The target is a bacterial protein annotated as a putative Se/S carrier protein-like domain-containing protein.

Target sequence: MLYYLIICRSLTYAQRTAAALGRAGITAHIFRTPRQIAGEGCSHCVKIRQHDLEDALAVLHQVGLPPKRVFLADNGGGYEEVRL

Starting minibinder: GDEEEVMREVMELMDRQRGVYGFSDETVEALKRLLRENRDKFIRLFEALDSYADDDVFPSAVRSGGFAEEGLEAAMYVAGFVLLVVAERALRRQ

Predicted complex (target, then binder):
């Protein structure tokens, strides 16, 4: 299945992102960013359903948490960065 | 007072958001216990961190709070929940 990962620079930003999405009714999960896309730094990401991307971006823009990097991912371990 | 209400709101937030983090019942209860048993530490932390939501400062401040190394990740989660509640309460006062 396909889903999006919103890359956050810190656990705190991921928590704020997920909280904002949750208030808007958008399902979100927090976990450490997969090493394949995180580089050498530690960071956290927020997972959302494939069909929620546009709504999620609109919400995050409105509350002042615009994502900088977003990836399209699948359960088979494929990742492709989305051009924002 | 206000401190008791913040503590209650934090625990309610942990319950409401547990699915976001994939926390088990045991994990949520452990986080609540950590919060309750270290109330004064977390109160001092959010007084100092009210203007510091940056990830580089946050781990050092939590470590300086006297938490054991093996409990530091749990303390980071709890402190994050406290900051979310404190920030929301500040917006309500405007």
């Amino acid at each position: 299945m396909l889903y999006y990962l919103i890359i956050c620079r810190s656990l705190t930003y991921a928590q704020r992102t997920a909280a904002a999405l949750g208030r808007a009714g958008i399902t979100a999960h927090i976990f450490r960013t997969p090493r394949q896309i995180a580089g050498e730094g530690c960071s956290h990401c927020v997972k959302i359903r494939q069909h929620d991307l546009e709504d999620a971006l609109a919400v995050l823009h409105q509350v002042g948490l615009p994502p900088k990097r977003v990836f399209l991912a699948d359960n088979g371990g494929g990742y492709e960065e989305v051009r924002l | 007072g206000d401190e008791e209400e913040v503590m209650r709101e934090v625990m309610e937030l942990m319950d409401r958001q547990r699915g976001v983090y994939g926390f088990s019942d045991e994990t949520v209860e452990a986080l609540k216990r950590l919060l309750r048993e270290n109330r004064d530490k977390f109160i001092r932390l959010f007084e100092a961190l009210d203007s510091y939501a940056d990830d580089d400062v946050f781990p050092s401040a939590v470590r300086s709070g006297g938490f054991a190394e093996e409990g530091l990740e749990a303390a980071m989660y709890v402190a994050g929940f406290v900051l979310l509640v404190v920030a929301e309460r500040a917006l309500r006062r405007q």

Every structure and binding effect described here is computed, and none has been measured.

## Positions 20, 55 and 58

Is mutating the binder's valine 20 to methionine, aspartate 55 to proline and phenylalanine 58 to alanine likely to harm binding? Yes, the predicted harm is large. In the starting design, Val20 rests against the target's His29 and Ile30 and shares a backbone hydrogen bond with the latter. Asp55 meets target Ser10, and Phe58 grazes target Thr12. The mutant cannot be placed reliably on the target, and no single mutation can take the blame. The starting design remains the current lead.

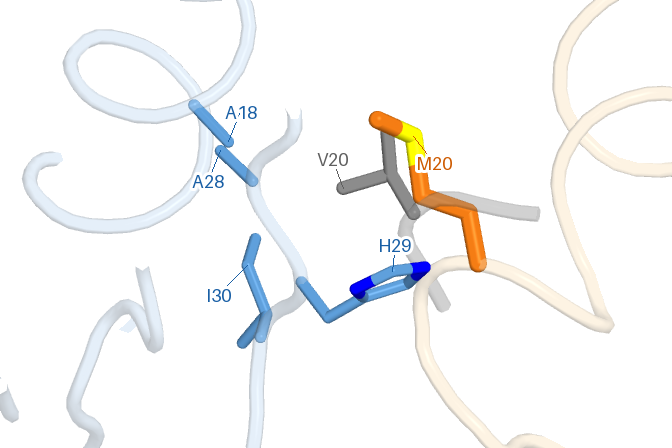
Valine 20 to methionine, with the old side chain in gray, the new one in orange, and target Ala18, Ala28, His29 and Ile30 in blue. Only one of the repeated predictions is pictured each time, with dashes for its possible hydrogen bonds; the text follows the consensus of the predictions, so the two can differ.

## Position 84

Tighter or looser binding after changing leucine 84 to phenylalanine? Looser, the prediction says. Leu84, in the binder's fourth helix, lies against the target's Arg16. The mutant has no dependable bound structure, but a rigid ring may fit this spot less well than a branched aliphatic chain.

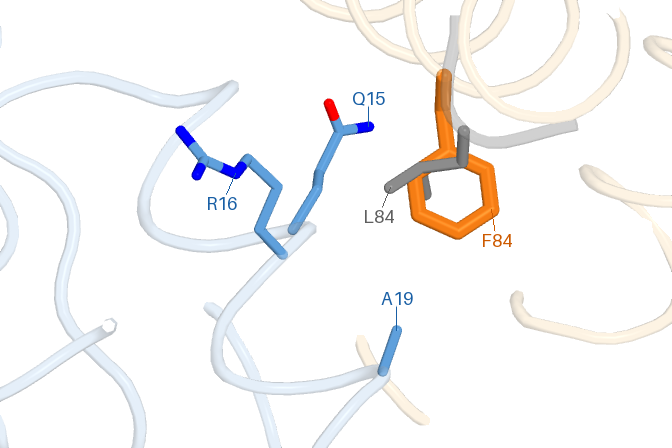
Leucine 84 to phenylalanine, beside target Gln15, Arg16 and Ala19.

## Position 81

Does changing phenylalanine 81 to valine impair binding? Yes, predicted binding suffers badly. The binder's Phe81 only brushes target Gln15, so direct contact hardly explains why the mutant finds no convincing fit. Perhaps the large ring supports the binder's own helices in a way valine cannot.

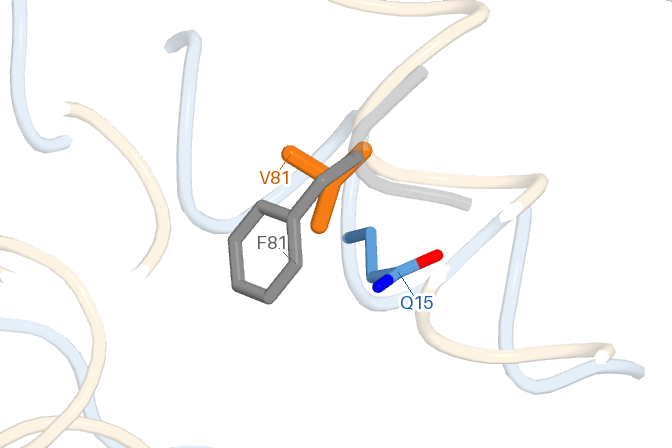
Phenylalanine 81 to valine, near target Gln15.

## Position 77

Is tyrosine 77 to methionine an improvement or a regression from the current lead? A large predicted regression. The binder's Tyr77 sits against target Leu11, and with methionine the bound arrangement becomes uncertain. Both side chains offer nonpolar surface, which suggests that the ring's flat shape matters too.

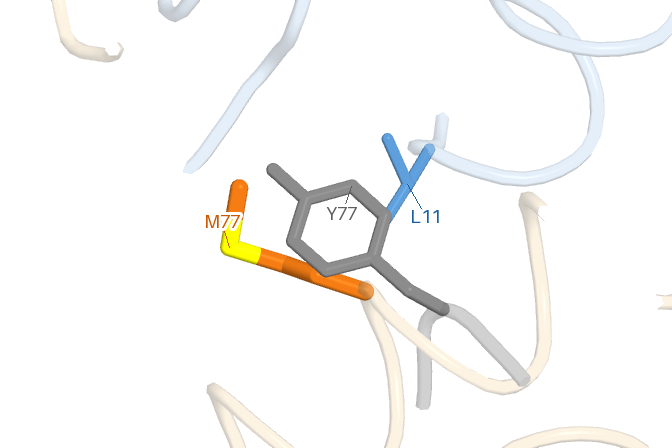
Tyrosine 77 to methionine, next to target Leu11.

## Position 21

Is tyrosine 21 to arginine likely to hurt binding? Yes, it is predicted to hurt a great deal. The binder's Tyr21 does two jobs, hydrogen bonding to target Gln15 and packing against both that residue and target Ile30. Arginine can donate hydrogen bonds but probably cannot replace the ring's packing, and the mutant has no well-defined position on the target.

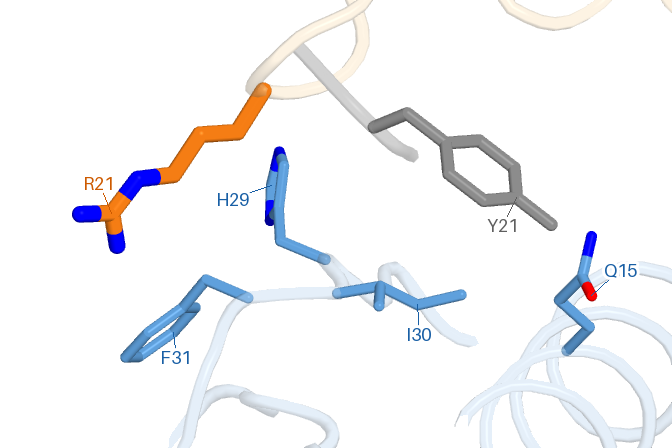
Tyrosine 21 to arginine, overlaid on the earlier design's pose, with target Gln15, His29, Ile30 and Phe31.

## Position 20 alone

Does valine 20 to methionine, by itself, make binding tighter or looser? Tighter, as modelled. The binder keeps its backbone hydrogen bond to Ile30 on the target's strand, while side-chain packing moves from target His29 and Ile30 to Ala18 on the target's helix. Methionine's longer reach plausibly lets one residue engage both elements. This mutant becomes the current lead.

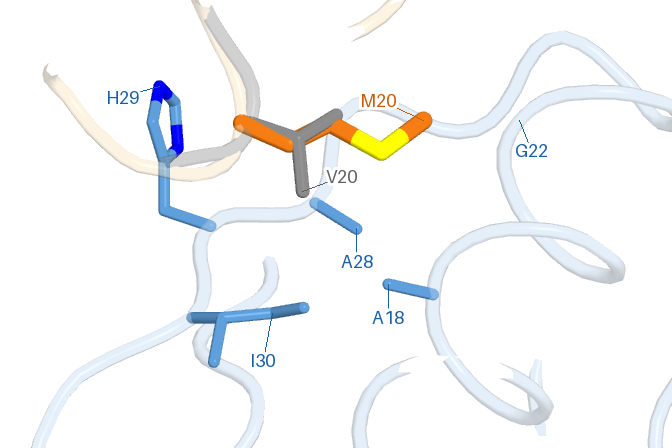
Valine 20 to methionine, among target Ala18, Gly22, Ala28, His29 and Ile30.

## Position 21 again

Does tyrosine 21 to isoleucine impair binding? Yes, severely, according to the prediction. Isoleucine is hydrophobic, but it has neither the ring that lies against target Gln15 and Ile30 nor a polar group to bond with Gln15. No trustworthy complex emerges. Taken with the arginine result, this suggests that neither polarity nor greasiness alone is enough here.

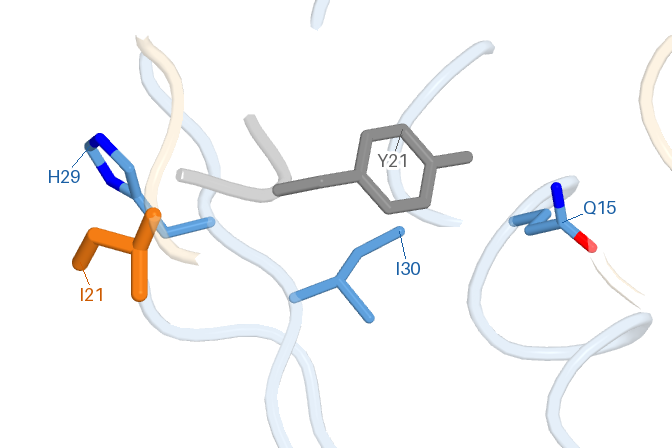
Tyrosine 21 to isoleucine, overlaid on the earlier design's pose, with target Gln15, His29 and Ile30.

## Position 55 alone

Is aspartate 55 to proline a step forward or back? Neither, as predicted binding is on par. In the current lead, Asp55 leans on target Tyr13 and forms a salt bridge with target Arg16. Proline trades these for packing against target Thr12, while the binder's Asp56 picks up target Arg9. The gains and losses may cancel, and the mutation is set aside.

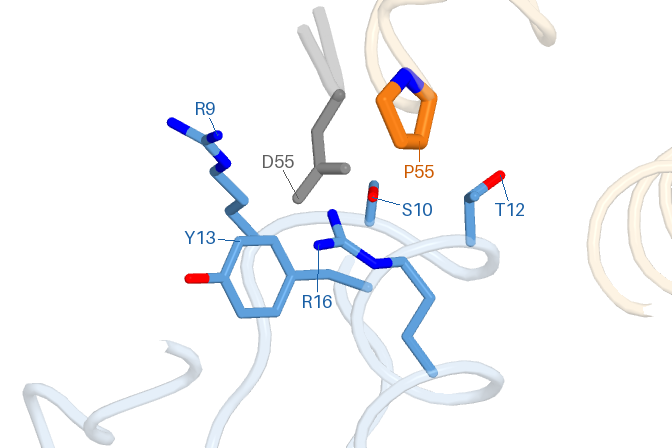
Aspartate 55 to proline, with target Arg9, Ser10, Thr12, Tyr13 and Arg16.

## Position 87

Is alanine 87 to glutamate likely to harm binding? No, it brings a large predicted benefit. The binder's Ala87 has no consistent contact with the target, whereas glutamate reaches target Arg16, packing against it and forming a salt bridge. Along the same binder helix, Leu83 now meets target Arg16 and Leu91 meets target Arg23. The charge pair may help seat this whole stretch of helix. The current lead now carries Met20 and Glu87.

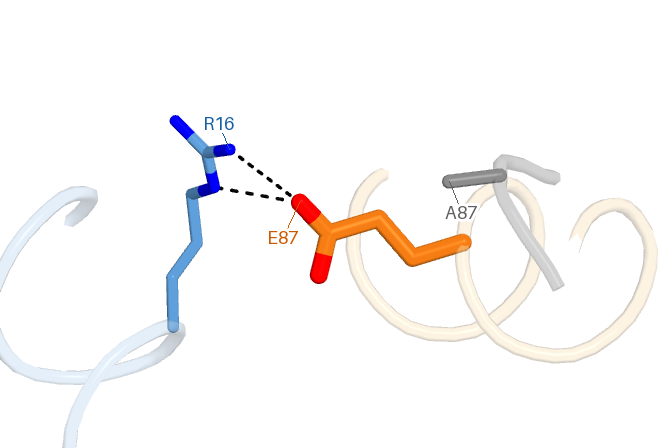
Alanine 87 to glutamate, beside target Arg16.

## Position 17

Tighter or looser after glutamine 17 to lysine? Looser, by prediction. The binder's Gln17 makes glancing contact with target Ala19, which lysine does not maintain. Elsewhere, a salt bridge between binder Asp56 and target Arg9 disappears. Extra positive charge may be unwelcome near this arginine-rich face, and Gln17 stays.

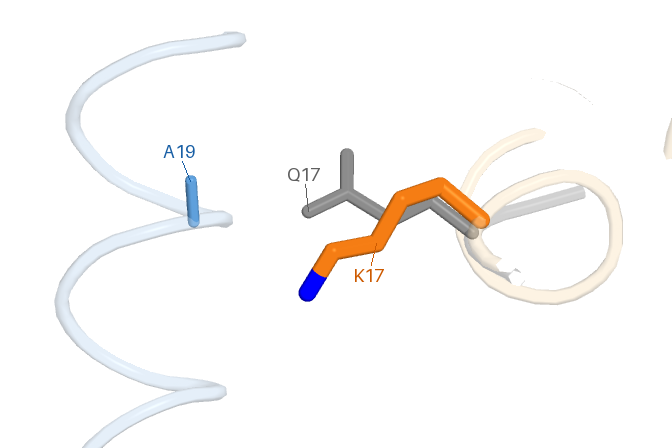
Glutamine 17 to lysine, near target Ala19.

## Positions 20, 77 and 80

Does combining methionine 20 to valine, tyrosine 77 to aspartate and glycine 80 to aspartate impair binding? Yes, computed binding falls sharply. The mutant, which has no credible bound arrangement, removes the side chains that cover target Ala18 and Leu11. It also puts a charge where glycine skims target Gln15. Each change could contribute, but their effects cannot be separated.

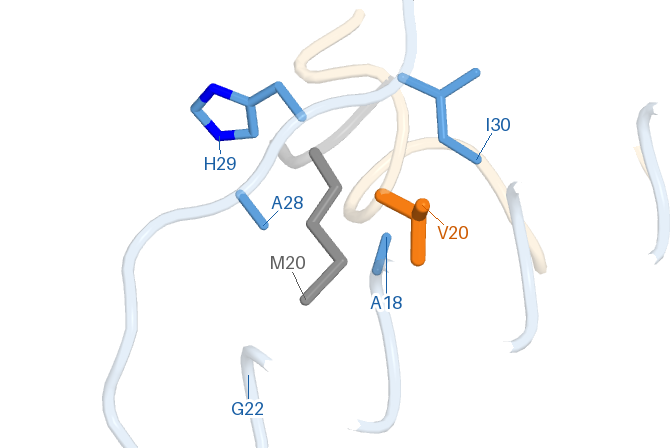
Methionine 20 to valine, among target Ala18, Gly22, Ala28, His29 and Ile30.

## Position 55 alongside Glu87

With Glu87 in the binder, is aspartate 55 to proline an improvement or a regression? Again neither, with predicted binding about level. Asp55 has no lasting target contact in the current lead, and proline adds packing against target Arg16. That contact brings no clear advantage, so aspartate is kept.

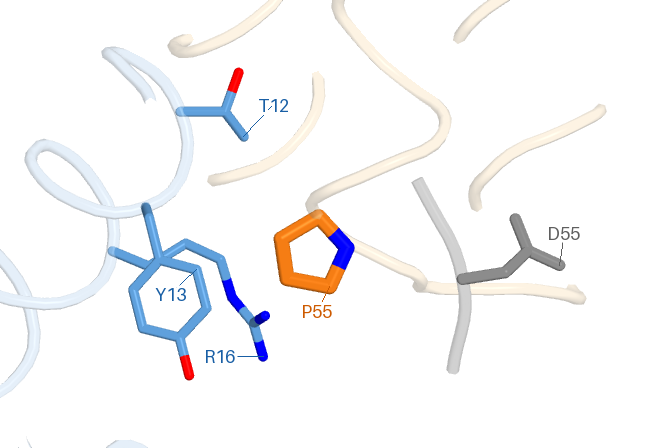
Aspartate 55 to proline, with the old binder overlaid on the new pose, near target Thr12, Tyr13 and Arg16.

## Position 80 alone

Is glycine 80 to serine likely to be harmful? Yes, the expected loss of binding is large. The binder's Gly80 makes only faint contact with target Gln15, yet serine leaves the complex without a reliable structure. The helices probably approach so closely here that even a small side chain gets in the way, which would also fit the result for the mutant containing Asp80.

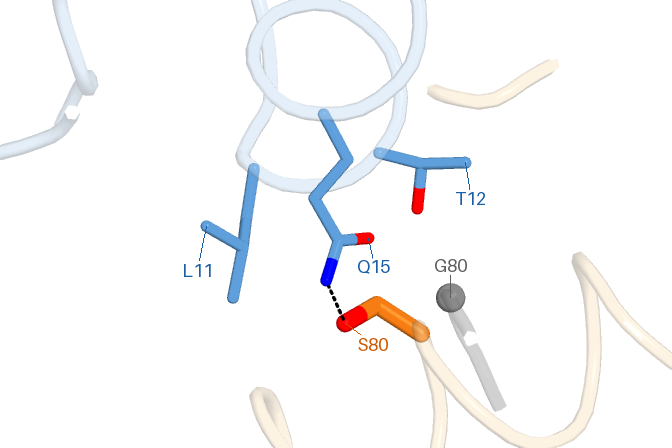
Glycine 80 to serine, with target Leu11, Thr12 and Gln15.

## Positions 55, 58 and 71

Is binding tighter or looser with aspartate 55 to proline, phenylalanine 58 to alanine and glycine 71 to aspartate together? It is predicted to be tighter. The binder's Pro55 gains packing against target Arg16, while positions 58 and 71 hold no persistent target contact before or after. Proline alone makes little difference, so the gain appears to need at least one of the other mutations, for reasons the contacts do not reveal. All three join the current lead.

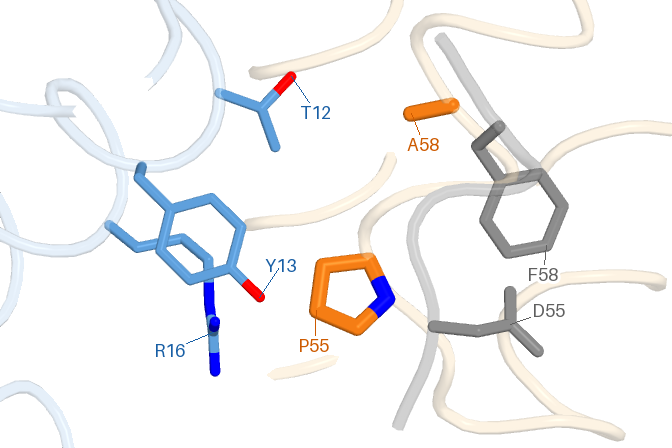
Aspartate 55 to proline and phenylalanine 58 to alanine, with the old binder overlaid on the new pose, near target Thr12, Tyr13 and Arg16.

## Position 52

Does tyrosine 52 to glycine impair binding? No, predicted binding is left intact. This position, in the binder's second helix, does not consistently engage the target with either residue, which may be why it can lose an entire ring. The current lead keeps Tyr52.

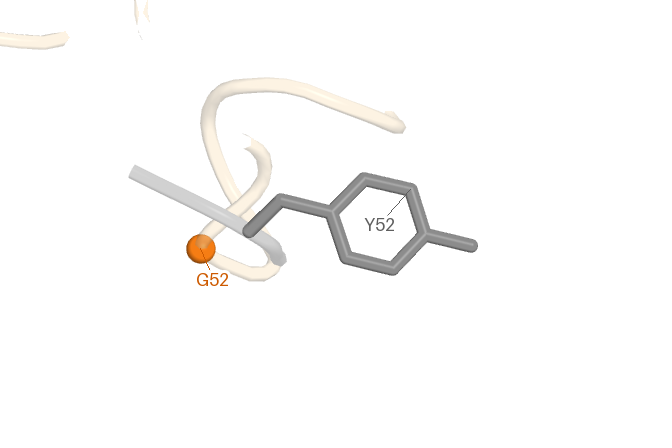
Tyrosine 52 to glycine, with no target residue close enough to show.

## Position 76

Does methionine 76 to histidine improve on the current lead or fall behind it? The two are predicted to bind about equally. Either side chain just brushes the target's Leu11 and Gln15, suggesting a tolerant spot at the edge of the interface. Met76 stays in the binder.

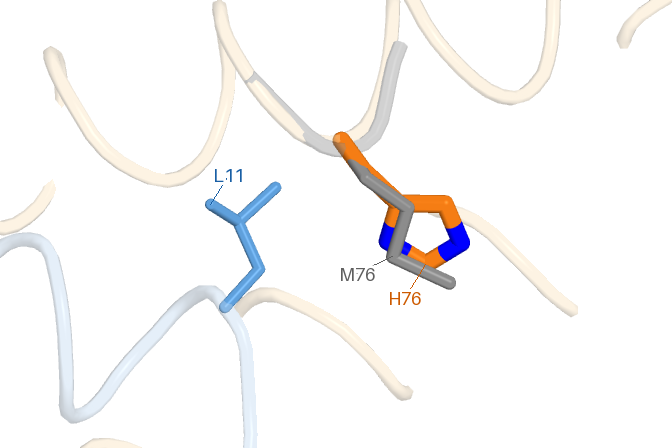
Methionine 76 to histidine, near target Leu11.

## Position 73

Is glutamate 73 to aspartate likely to harm binding? No, it is predicted to be neutral. The binder's Glu73 forms a salt bridge with target Arg32, which aspartate, one carbon shorter, only just reaches. That bridge seems to contribute little, although this mutant does not test removing the negative charge. Glu73 is retained.

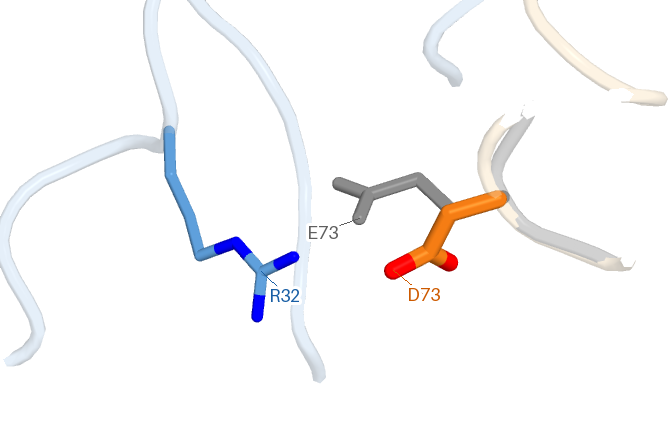
Glutamate 73 to aspartate, beside target Arg32.

## Position 77 again

Tighter or looser after tyrosine 77 to phenylalanine? Neither, really, in the prediction. Both residues lie against target Leu11 and hydrogen bond to target Gln15 through the binder's backbone, so neither contact needs the hydroxyl. Set beside the methionine result, this points to the aromatic ring as the useful part. The current lead keeps tyrosine.

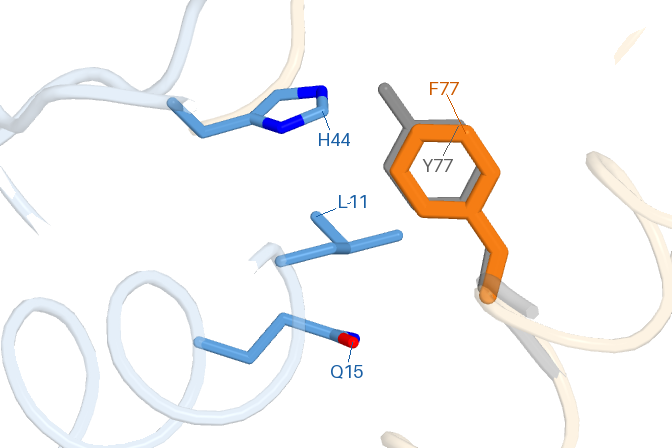
Tyrosine 77 to phenylalanine, with target Leu11, Gln15 and His44.

## Position 91

Does leucine 91 to arginine impair binding? No, modelled binding is about the same. The binder's Leu91 rests against target Arg23, and arginine preserves that packing despite bringing two positive charges close together. Its long hydrocarbon stem may stand in for leucine while water screens the charged tips. The mutation is not carried forward.

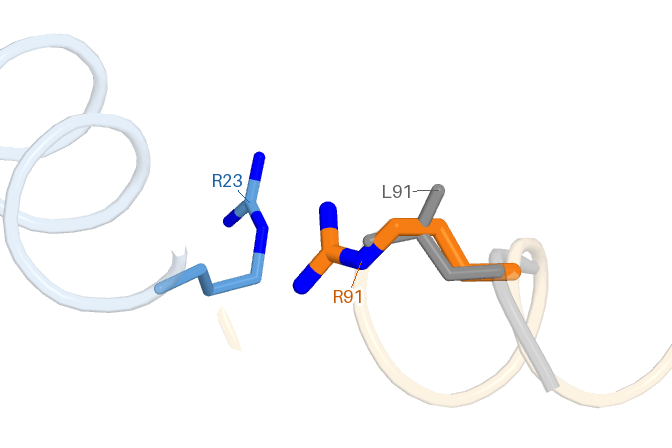
Leucine 91 to arginine, beside target Arg23.

## What the predictions favor

The best design overall carries five mutations: valine 20 to methionine, aspartate 55 to proline, phenylalanine 58 to alanine, glycine 71 to aspartate and alanine 87 to glutamate. It is predicted to bind far better than the starting design, and its interface is modelled with confidence.

Final sequence: GDEEEVMREVMELMDRQRGMYGFSDETVEALKRLLRENRDKFIRLFEALDSYADPDVAPSAVRSGGFAEEDLEAAMYVAGFVLLVVEERALRRQ

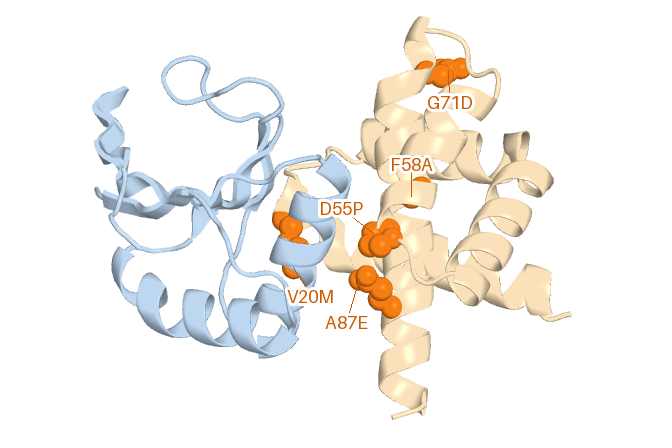
The whole final complex, with the target in pale blue, the binder in pale orange and the side chains that differ from the start as orange spheres.

The predictions favor a binder that packs around the target helix running from Leu11 to Arg23 and also holds the neighboring strand. On the binder's first helix, that means methionine at 20, reaching target Ala18 while its backbone bonds to target Ile30, and tyrosine at 21, offering target Gln15 both a ring and a hydrogen bond.

On the binder's fourth helix, they favor an aromatic ring at 77, glycine at 80, phenylalanine over valine at 81 and leucine over phenylalanine at 84. Glutamate at 87 gives the largest predicted gain by a single mutation. It pairs with target Arg16, which the binder's Pro55, Leu83 and Leu84 also surround. Binder Pro55, Ala58 and Asp71 are favored as a group, in a design that already has Met20 and Glu87.

The binder's Asp56 and Glu73 add salt bridges to target Arg9 and Arg32, though a shorter acid serves at 73. Binder positions 52, 76 and 91 each tolerate the one substitution tried. The changes to avoid in the binder are removing the rings at 21, 77 or 81, adding bulk at 80 or 84, and placing lysine at 17.